Q: The site centers on a tryptophan in one of the target's helices. Which proteins are involved?

A: The target is an LRAT domain-containing protein from Vibrionaceae, possibly just one domain of it, paired with a 63-residue helical minibinder. All structures and outcomes here are computed, and none has been confirmed by experiment.

Q: This is the target sequence: MLRYLTLIPVINNITDSFIDNVLRPKVKPVEGSIVYCDLLLGYAEHSGIYIDNDQIVHKNRHGIIESVSSKDFIENTTAISIYVSSYKGNASGSVVSAWRAESQIGIHDEYSFYRYNCHQFCSYCISGDLDNYDISLMQLKTNSKNNIDIDDWLVWDR

And this is the starting binder: MSPEDRAFLERLERGEYDEGSFAALADVIQRNAPSLTPAERRRYRALFRDVFRAGIEWYLARQ

Co-folded model of the target and the binder:
Amino acid sequence: MLRYLTLIPVINNITDSFIDNVLRPKVKPVEGSIVYCDLLLGYAEHSGIYIDNDQIVHKNRHGIIESVSSKDFIENTTAISIYVSSYKGNASGSVVSAWRAESQIGIHDEYSFYRYNCHQFCSYCISGDLDNYDISLMQLKTNSKNNIDIDDWLVWDR
Amino acid sequence: MSPEDRAFLERLERGEYDEGSFAALADVIQRNAPSLTPAERRRYRALFRDVFRAGIEWYLARQ
């Protein structure tokens, strides 16, 4: 009994991700869109800032701020889909968020105070608040609405 | 672009930063982004990076 009860949430997360990938409206991200994917079969999430040309700037699991392709962004995850900040059926973003994100590439080894997780990195790019405490995806989603028009998170049409 | 925003950007290009310059630059870029030509985008993207990195250095020096 207990073993299959621990599998029900995992199976539901996988099913929901497949349904989203097939049925949900799809968009292409724009400069400064927030993107995220699921980790650990939906029990954790990873986020980044879209720049251009299939490049996402994110703080990776080693604490390094880097630019990666959408393929590499979901590599070694359970993700099927990448979700994109959207408004009225279109991807939304901010030029300032993109420029803050890309300006941080290569600033990592000398600045150990950058103990932000991936969500706090994104929140800083969006809001300019170096002292933010948006440690969860839900807090990032909430804070981002103060600076970018967002009414939904749609699937990236890769 | 307003004459005020243009004058502000020109001061920053001369290196005339103050404590509030980075937040003000973000506001100027946000309101002008839709109307920037490709050349202006390249110019002000580079300016933004320089001012941002200077701002980080100022922040770190105060820790």

How do they meet?

A: That tryptophan, W99, touches binder residues I29, Y44, R45 and F48. Binder R41 and R45 form salt bridges with target E31 and E102. Swaps are always in the binder; E31, I51 and everything numbered above 63 belong to the target.

Q: What does the first trial, Q30V+F48W+F52N, do?

A: Predicted binding is sharply reduced. V30 gains packing on V96 and W48 keeps its predecessor's partners, but N52 only grazes S103, Q104 and Y124, where phenylalanine packed. That loss may contribute. The starting binder remains the working design.

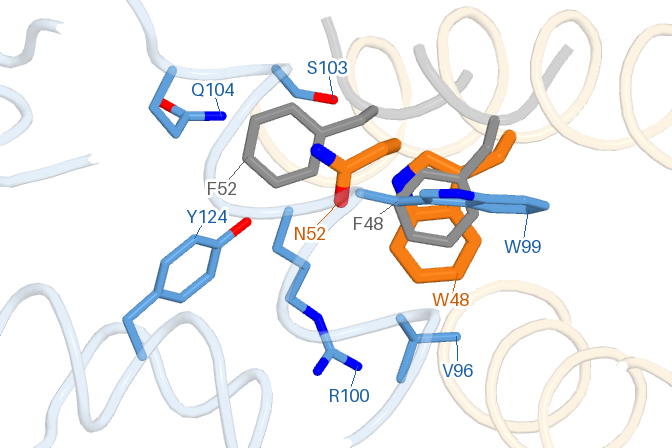
F48W+F52N near V96, W99, R100 and Y124, with old side chains gray, new ones orange and target residues blue. Only one of the repeated predictions is pictured each time, with dashes for its possible hydrogen bonds; some don't hold up in repeat predictions, and the text doesn't count them.

Q: And F22W+A33E?

A: Predicted binding is essentially unchanged. W22 only brushes Y124, and E33 rests on V95 as alanine did. Neither swap is kept.

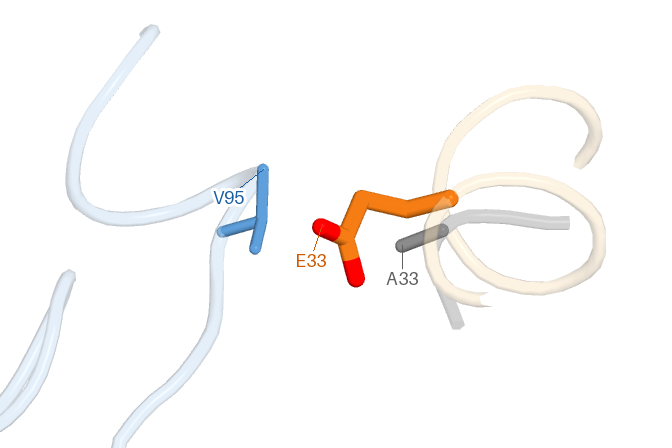
A33E beside target V95.

Q: What about A26Y+A33M+R53W?

A: They are predicted to destabilize the complex greatly, leaving no reliable pose. Larger side chains might crowd V95 and V96, and tryptophan replaces an arginine that hydrogen-bonded to the backbone of S103 and I105.

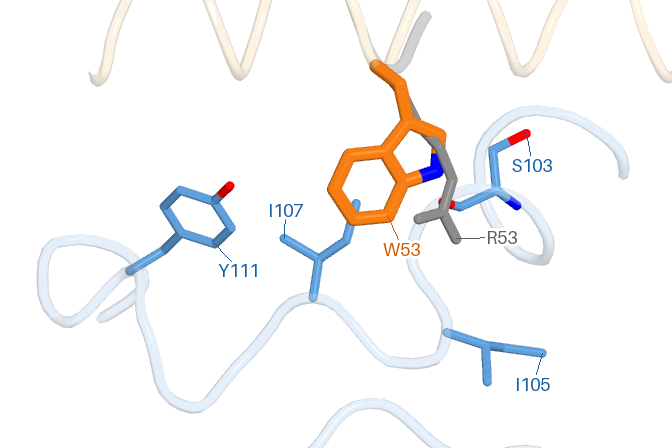
R53W laid onto the earlier pose, near target S103, I105, I107 and Y111.

Q: How does E13A+E19D fare?

A: Predicted binding is heavily reduced, and the binder's placement becomes uncertain. Neither glutamate touched the target consistently, so contacts offer no explanation.

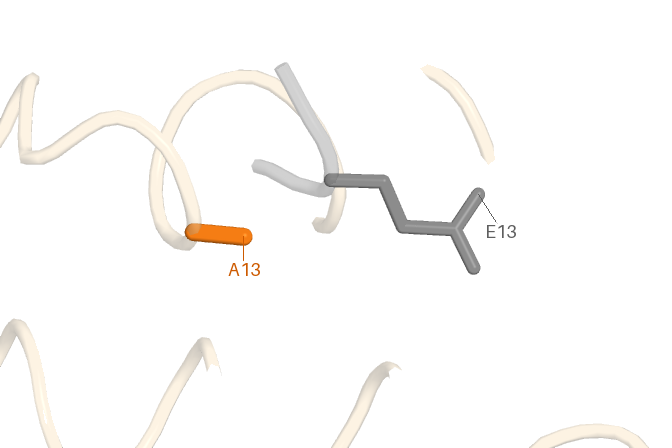
E13A laid onto the earlier pose, with no target residue close enough to draw.

Q: What follows from R45Q+R49E+L60I?

A: Predicted binding is reduced. Q45 trades the E102 salt bridge for hydrogen bonds, and E49 nearly leaves S103, though I60 adds packing on F113. Removing two positive charges near acidic E102 plausibly hurts.

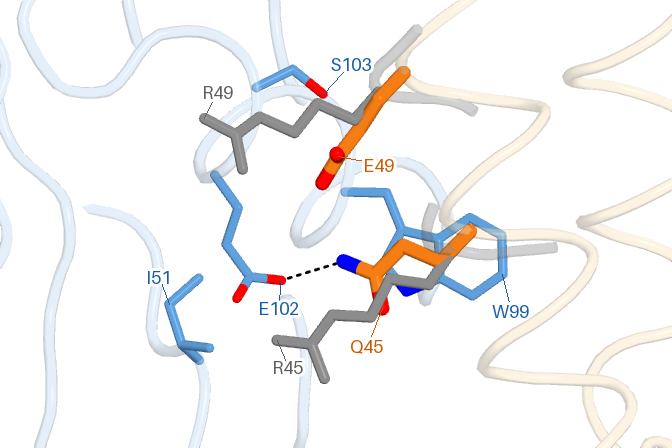
R45Q+R49E near target W99, E102 and S103.

Q: And G55M+I56Y?

A: The pair is predicted to stabilize the complex and enters the working design. On the binder's third helix, I56 hardly reached the target, whereas Y56 packs on I107 and F113 and hydrogen-bonds to the Y111 backbone. M55 makes no lasting contact, so tyrosine's reach is the likelier explanation, though neither swap is tested alone.

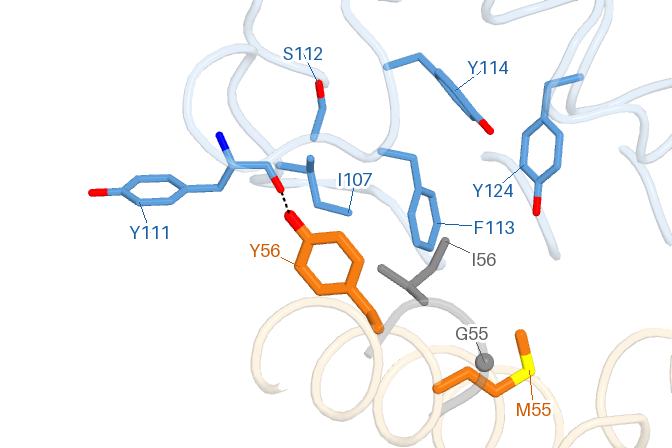
G55M+I56Y near target I107, Y111, F113 and Y124.

Q: What happens with F48I+Y56I?

A: Predicted binding is severely reduced, with no dependable pose. Two rings disappear, one that covered V96, W99 and R100 and one that reached I107 and F113. Isoleucine may be too short to replace them.

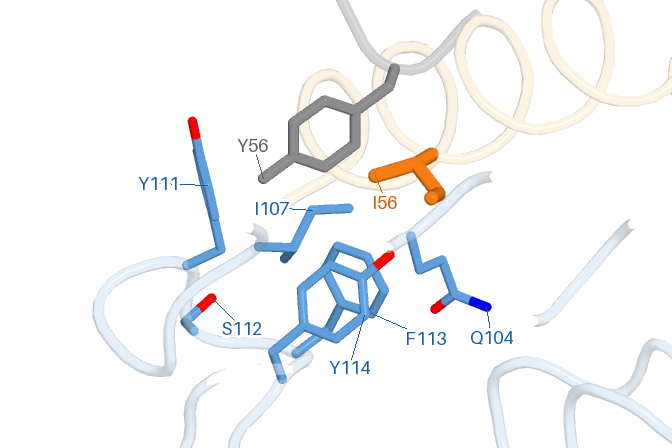
Y56I near target I107, Y111 and F113.

Q: How about Y44W+F48Y+R53Q?

A: This trial is predicted to destabilize the complex strongly. W44 still meets W99 and Y48 adds a hydrogen bond to R100, while Q53 loses arginine's backbone bonds. The contacts don't settle which swap is responsible.

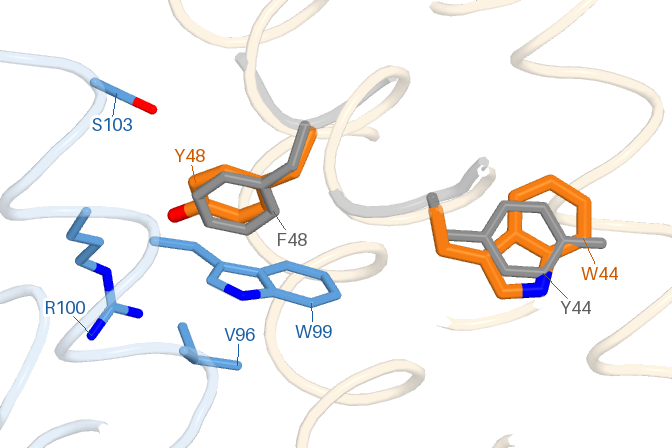
Y44W+F48Y near target V96, W99 and R100.

Q: And A26W+A33Y+R45M?

A: Predicted binding is greatly reduced, and no trustworthy pose emerges. Big rings replace alanines facing V95 and V96, perhaps overcrowding them, and methionine cannot form a salt bridge with E102.

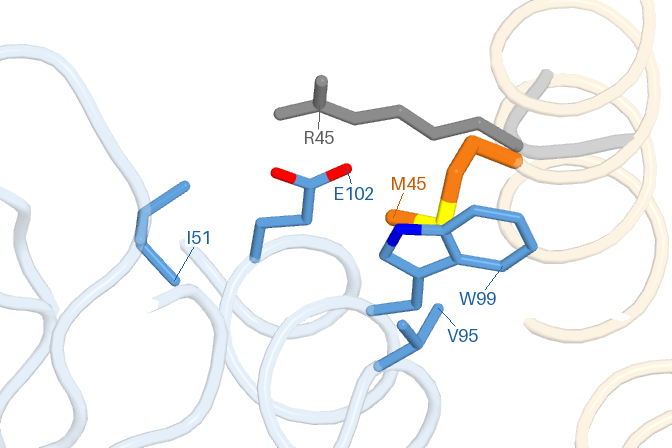
R45M laid onto the earlier pose, near target W99 and E102.

Q: What does F22Y+F52L give?

A: Predicted binding is much reduced. Y22 adds a hydrogen bond to R100, but L52 only skims the surface, losing phenylalanine's packing on S103, Q104, I107 and F113. Leucine offers neither a broad ring nor polar bonds in exchange.

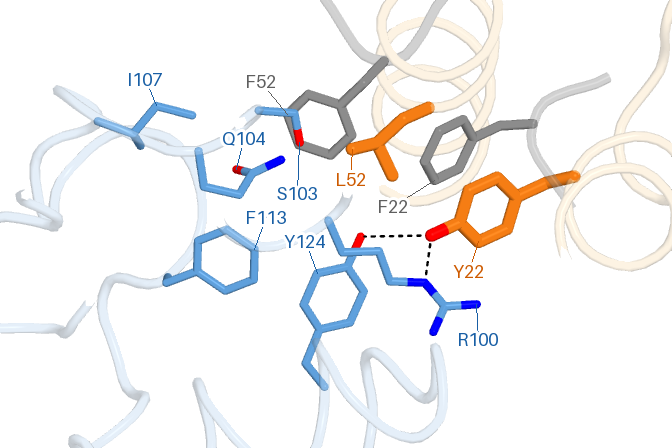
F22Y+F52L near target R100, S103, Q104 and Y124.

Q: What about R41H+R45M?

A: They are predicted to destabilize the complex considerably. H41 hydrogen-bonds to E31 and M45 still packs on W99 and E102, but both salt bridges vanish. That suggests these target glutamates favor positive partners.

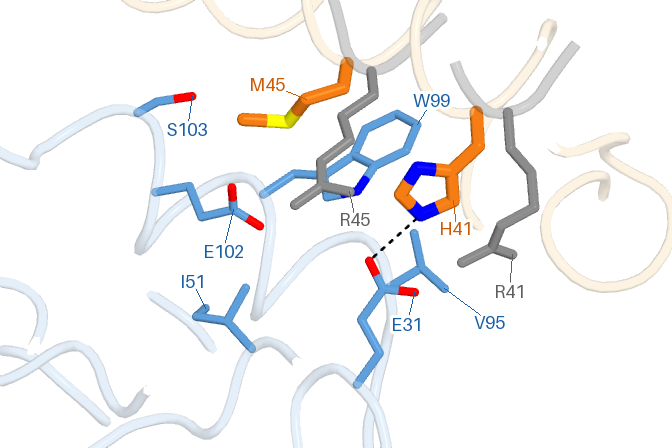
R41H+R45M near target E31, W99 and E102.

Q: And Y56L+Y59I?

A: Predicted binding is reduced. L56 packs on F113 and Y114 but loses I107, and I59 only grazes L130. The tyrosines' hydrogen bonds to the Y111 and F113 backbone are gone, and these aliphatic side chains cannot replace them.

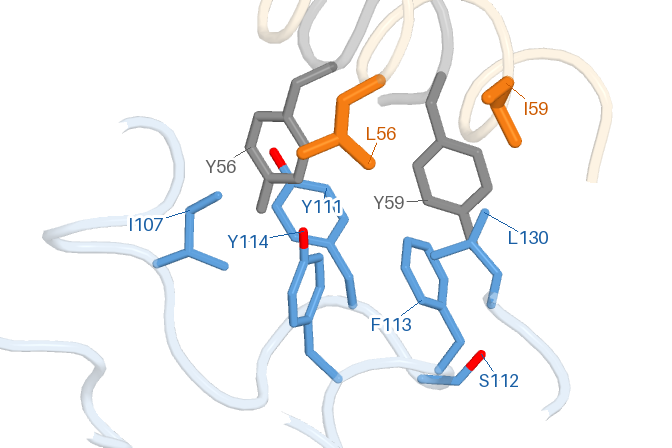
Y56L+Y59I near target I107, Y111, F113 and L130.

Q: How does A33L+R41Y+Y44K turn out?

A: Predicted binding is drastically reduced, with the pose left in doubt. The swaps add bulk against V95, remove the charge that paired with E31 and take a ring off W99; any could matter.

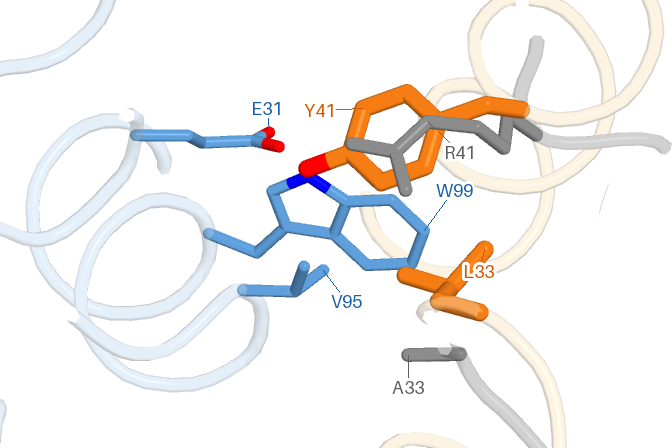
A33L+R41Y laid onto the earlier pose, near target E31, V95 and W99.

Q: What comes of F22E+A23N+F52N?

A: Predicted binding is improved, and all three join the working design. F22 only packed on R100, while E22 adds a salt bridge to it and a hydrogen bond to Y124. N23 bonds to R100, where alanine made no contact, and N52 exchanges much of its packing for hydrogen bonds to Q104 and Y124. Since F52N also appeared in the first trial, its value probably depends on the surrounding residues.

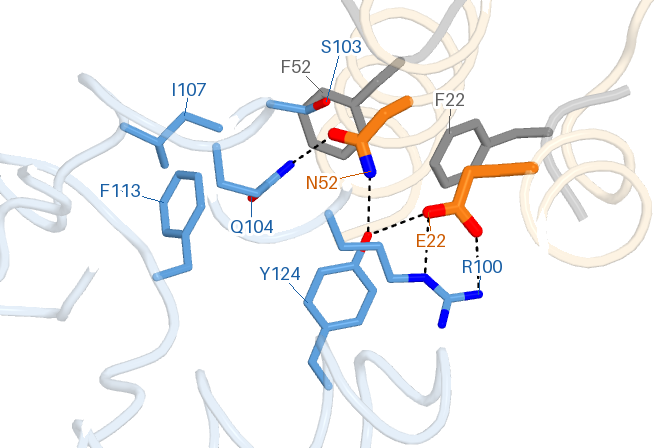
F22E+F52N near target R100, Q104 and Y124.

Q: And R53Q+Y59F?

A: Predicted binding stays about level, and the swaps are set aside. Q53 gives up the S103 and I105 backbone bonds, while F59 loses a hydrogen bond to D131 but packs on Y114 and L130. Those bonds look dispensable here, although new contacts elsewhere may compensate.

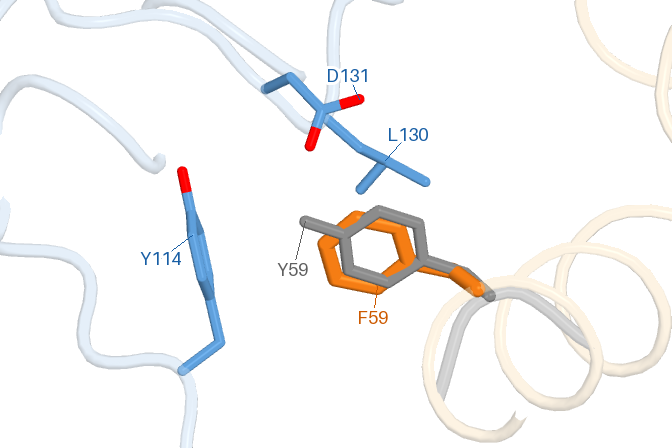
Y59F near target Y114, L130 and D131.

Q: What does I29M+R53P do?

A: It is predicted to destabilize the complex substantially. The binder shifts, M29 keeps W99 but loses V96, and P53 lands on Y124 and L130. Proline may distort the third helix.

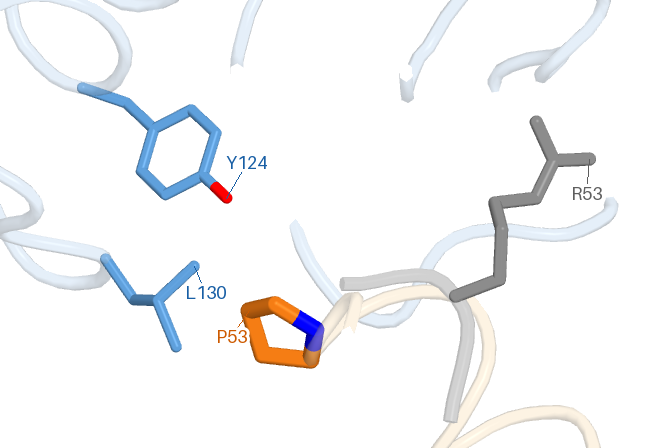
R53P near target Y124 and L130, with the old binder laid onto the new pose.

Q: How about Q30N+R53L?

A: Predicted binding is practically unchanged, so neither is adopted. N30 exchanges a hydrogen bond to S94 for packing on V96, and L53 makes only glancing contact with S103 and Q104. Again, arginine seems optional at 53.

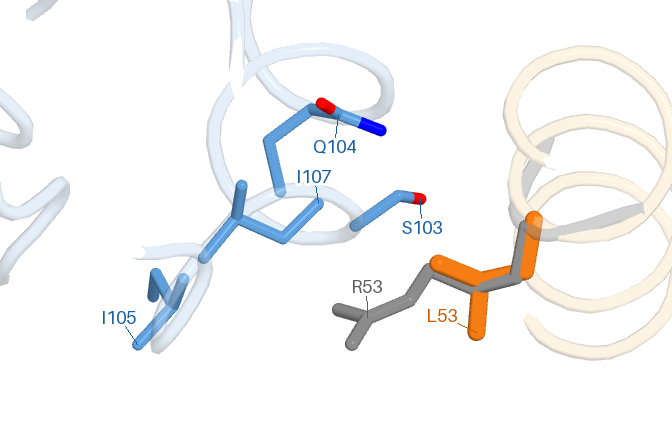
R53L near target S103, Q104 and I105.

Q: And A26V+R45A?

A: Predicted binding is markedly reduced. V26 still packs on V96 and A45 on W99, but the E102 salt bridge goes, along with the hydrogen bonds from E22 to Y124 and N23 to R100. Lost charge or extra bulk at 26 could be responsible.

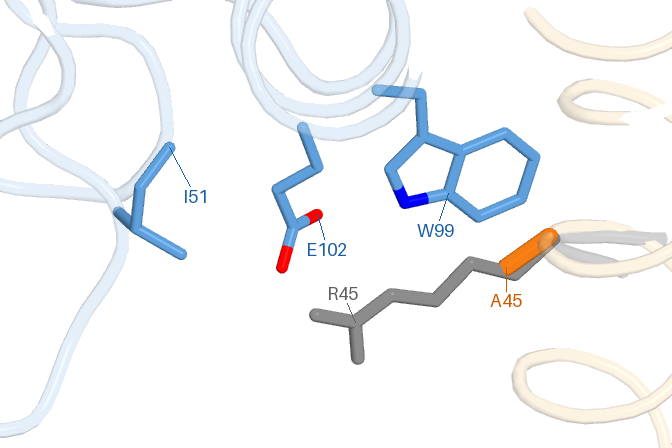
R45A near target W99 and E102.

Q: What about I29Y+Q30F?

A: The pair is predicted to destabilize the complex severely. Y29 adds V95 to its partners and F30 packs on V96, but the S94 hydrogen bond and A33's contact with V95 disappear. The rings may fit poorly despite touching more.

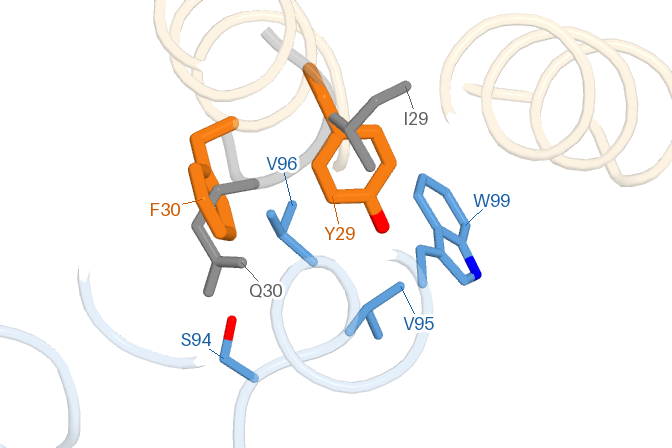
I29Y+Q30F near target S94, V95, V96 and W99.

Q: Which design is best overall?

A: The one carrying F22E+A23N+F52N+G55M+I56Y. Its predicted binding is greatly improved over the start, and its modelled interface is confident. M55 now packs on Y124 and L130, and Y56 on Q104, I107 and L130.

Its sequence is: MSPEDRAFLERLERGEYDEGSENALADVIQRNAPSLTPAERRRYRALFRDVNRAMYEWYLARQ

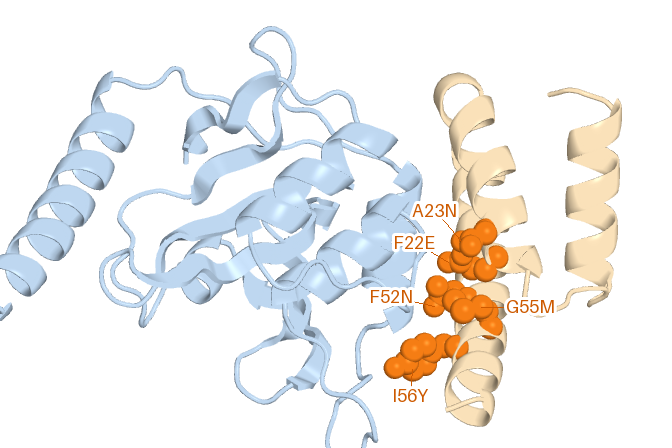
The final complex, with the target pale blue, the binder pale orange and side chains that differ from the start as orange spheres.

Q: What does this target want from a binder?

A: The predictions favor a hydrophobic core of binder I29, Y44 and F48 around target V96 and W99, with arginines at 41 and 45 facing E31 and E102. They favor polar partners for R100, Q104 and Y124, supplied jointly by E22, N23 and N52, and a tyrosine at 56 reaching I107, alongside M55 and an aromatic residue at 59 near L130.

Position 53 appears to tolerate glutamine or leucine, and 33 glutamate. The predictions argue against bulky rings at 26, 29 and 30, proline in the third helix, and removing either of the two arginine salt bridges. Because every trial combines swaps, these preferences for single positions remain inferences.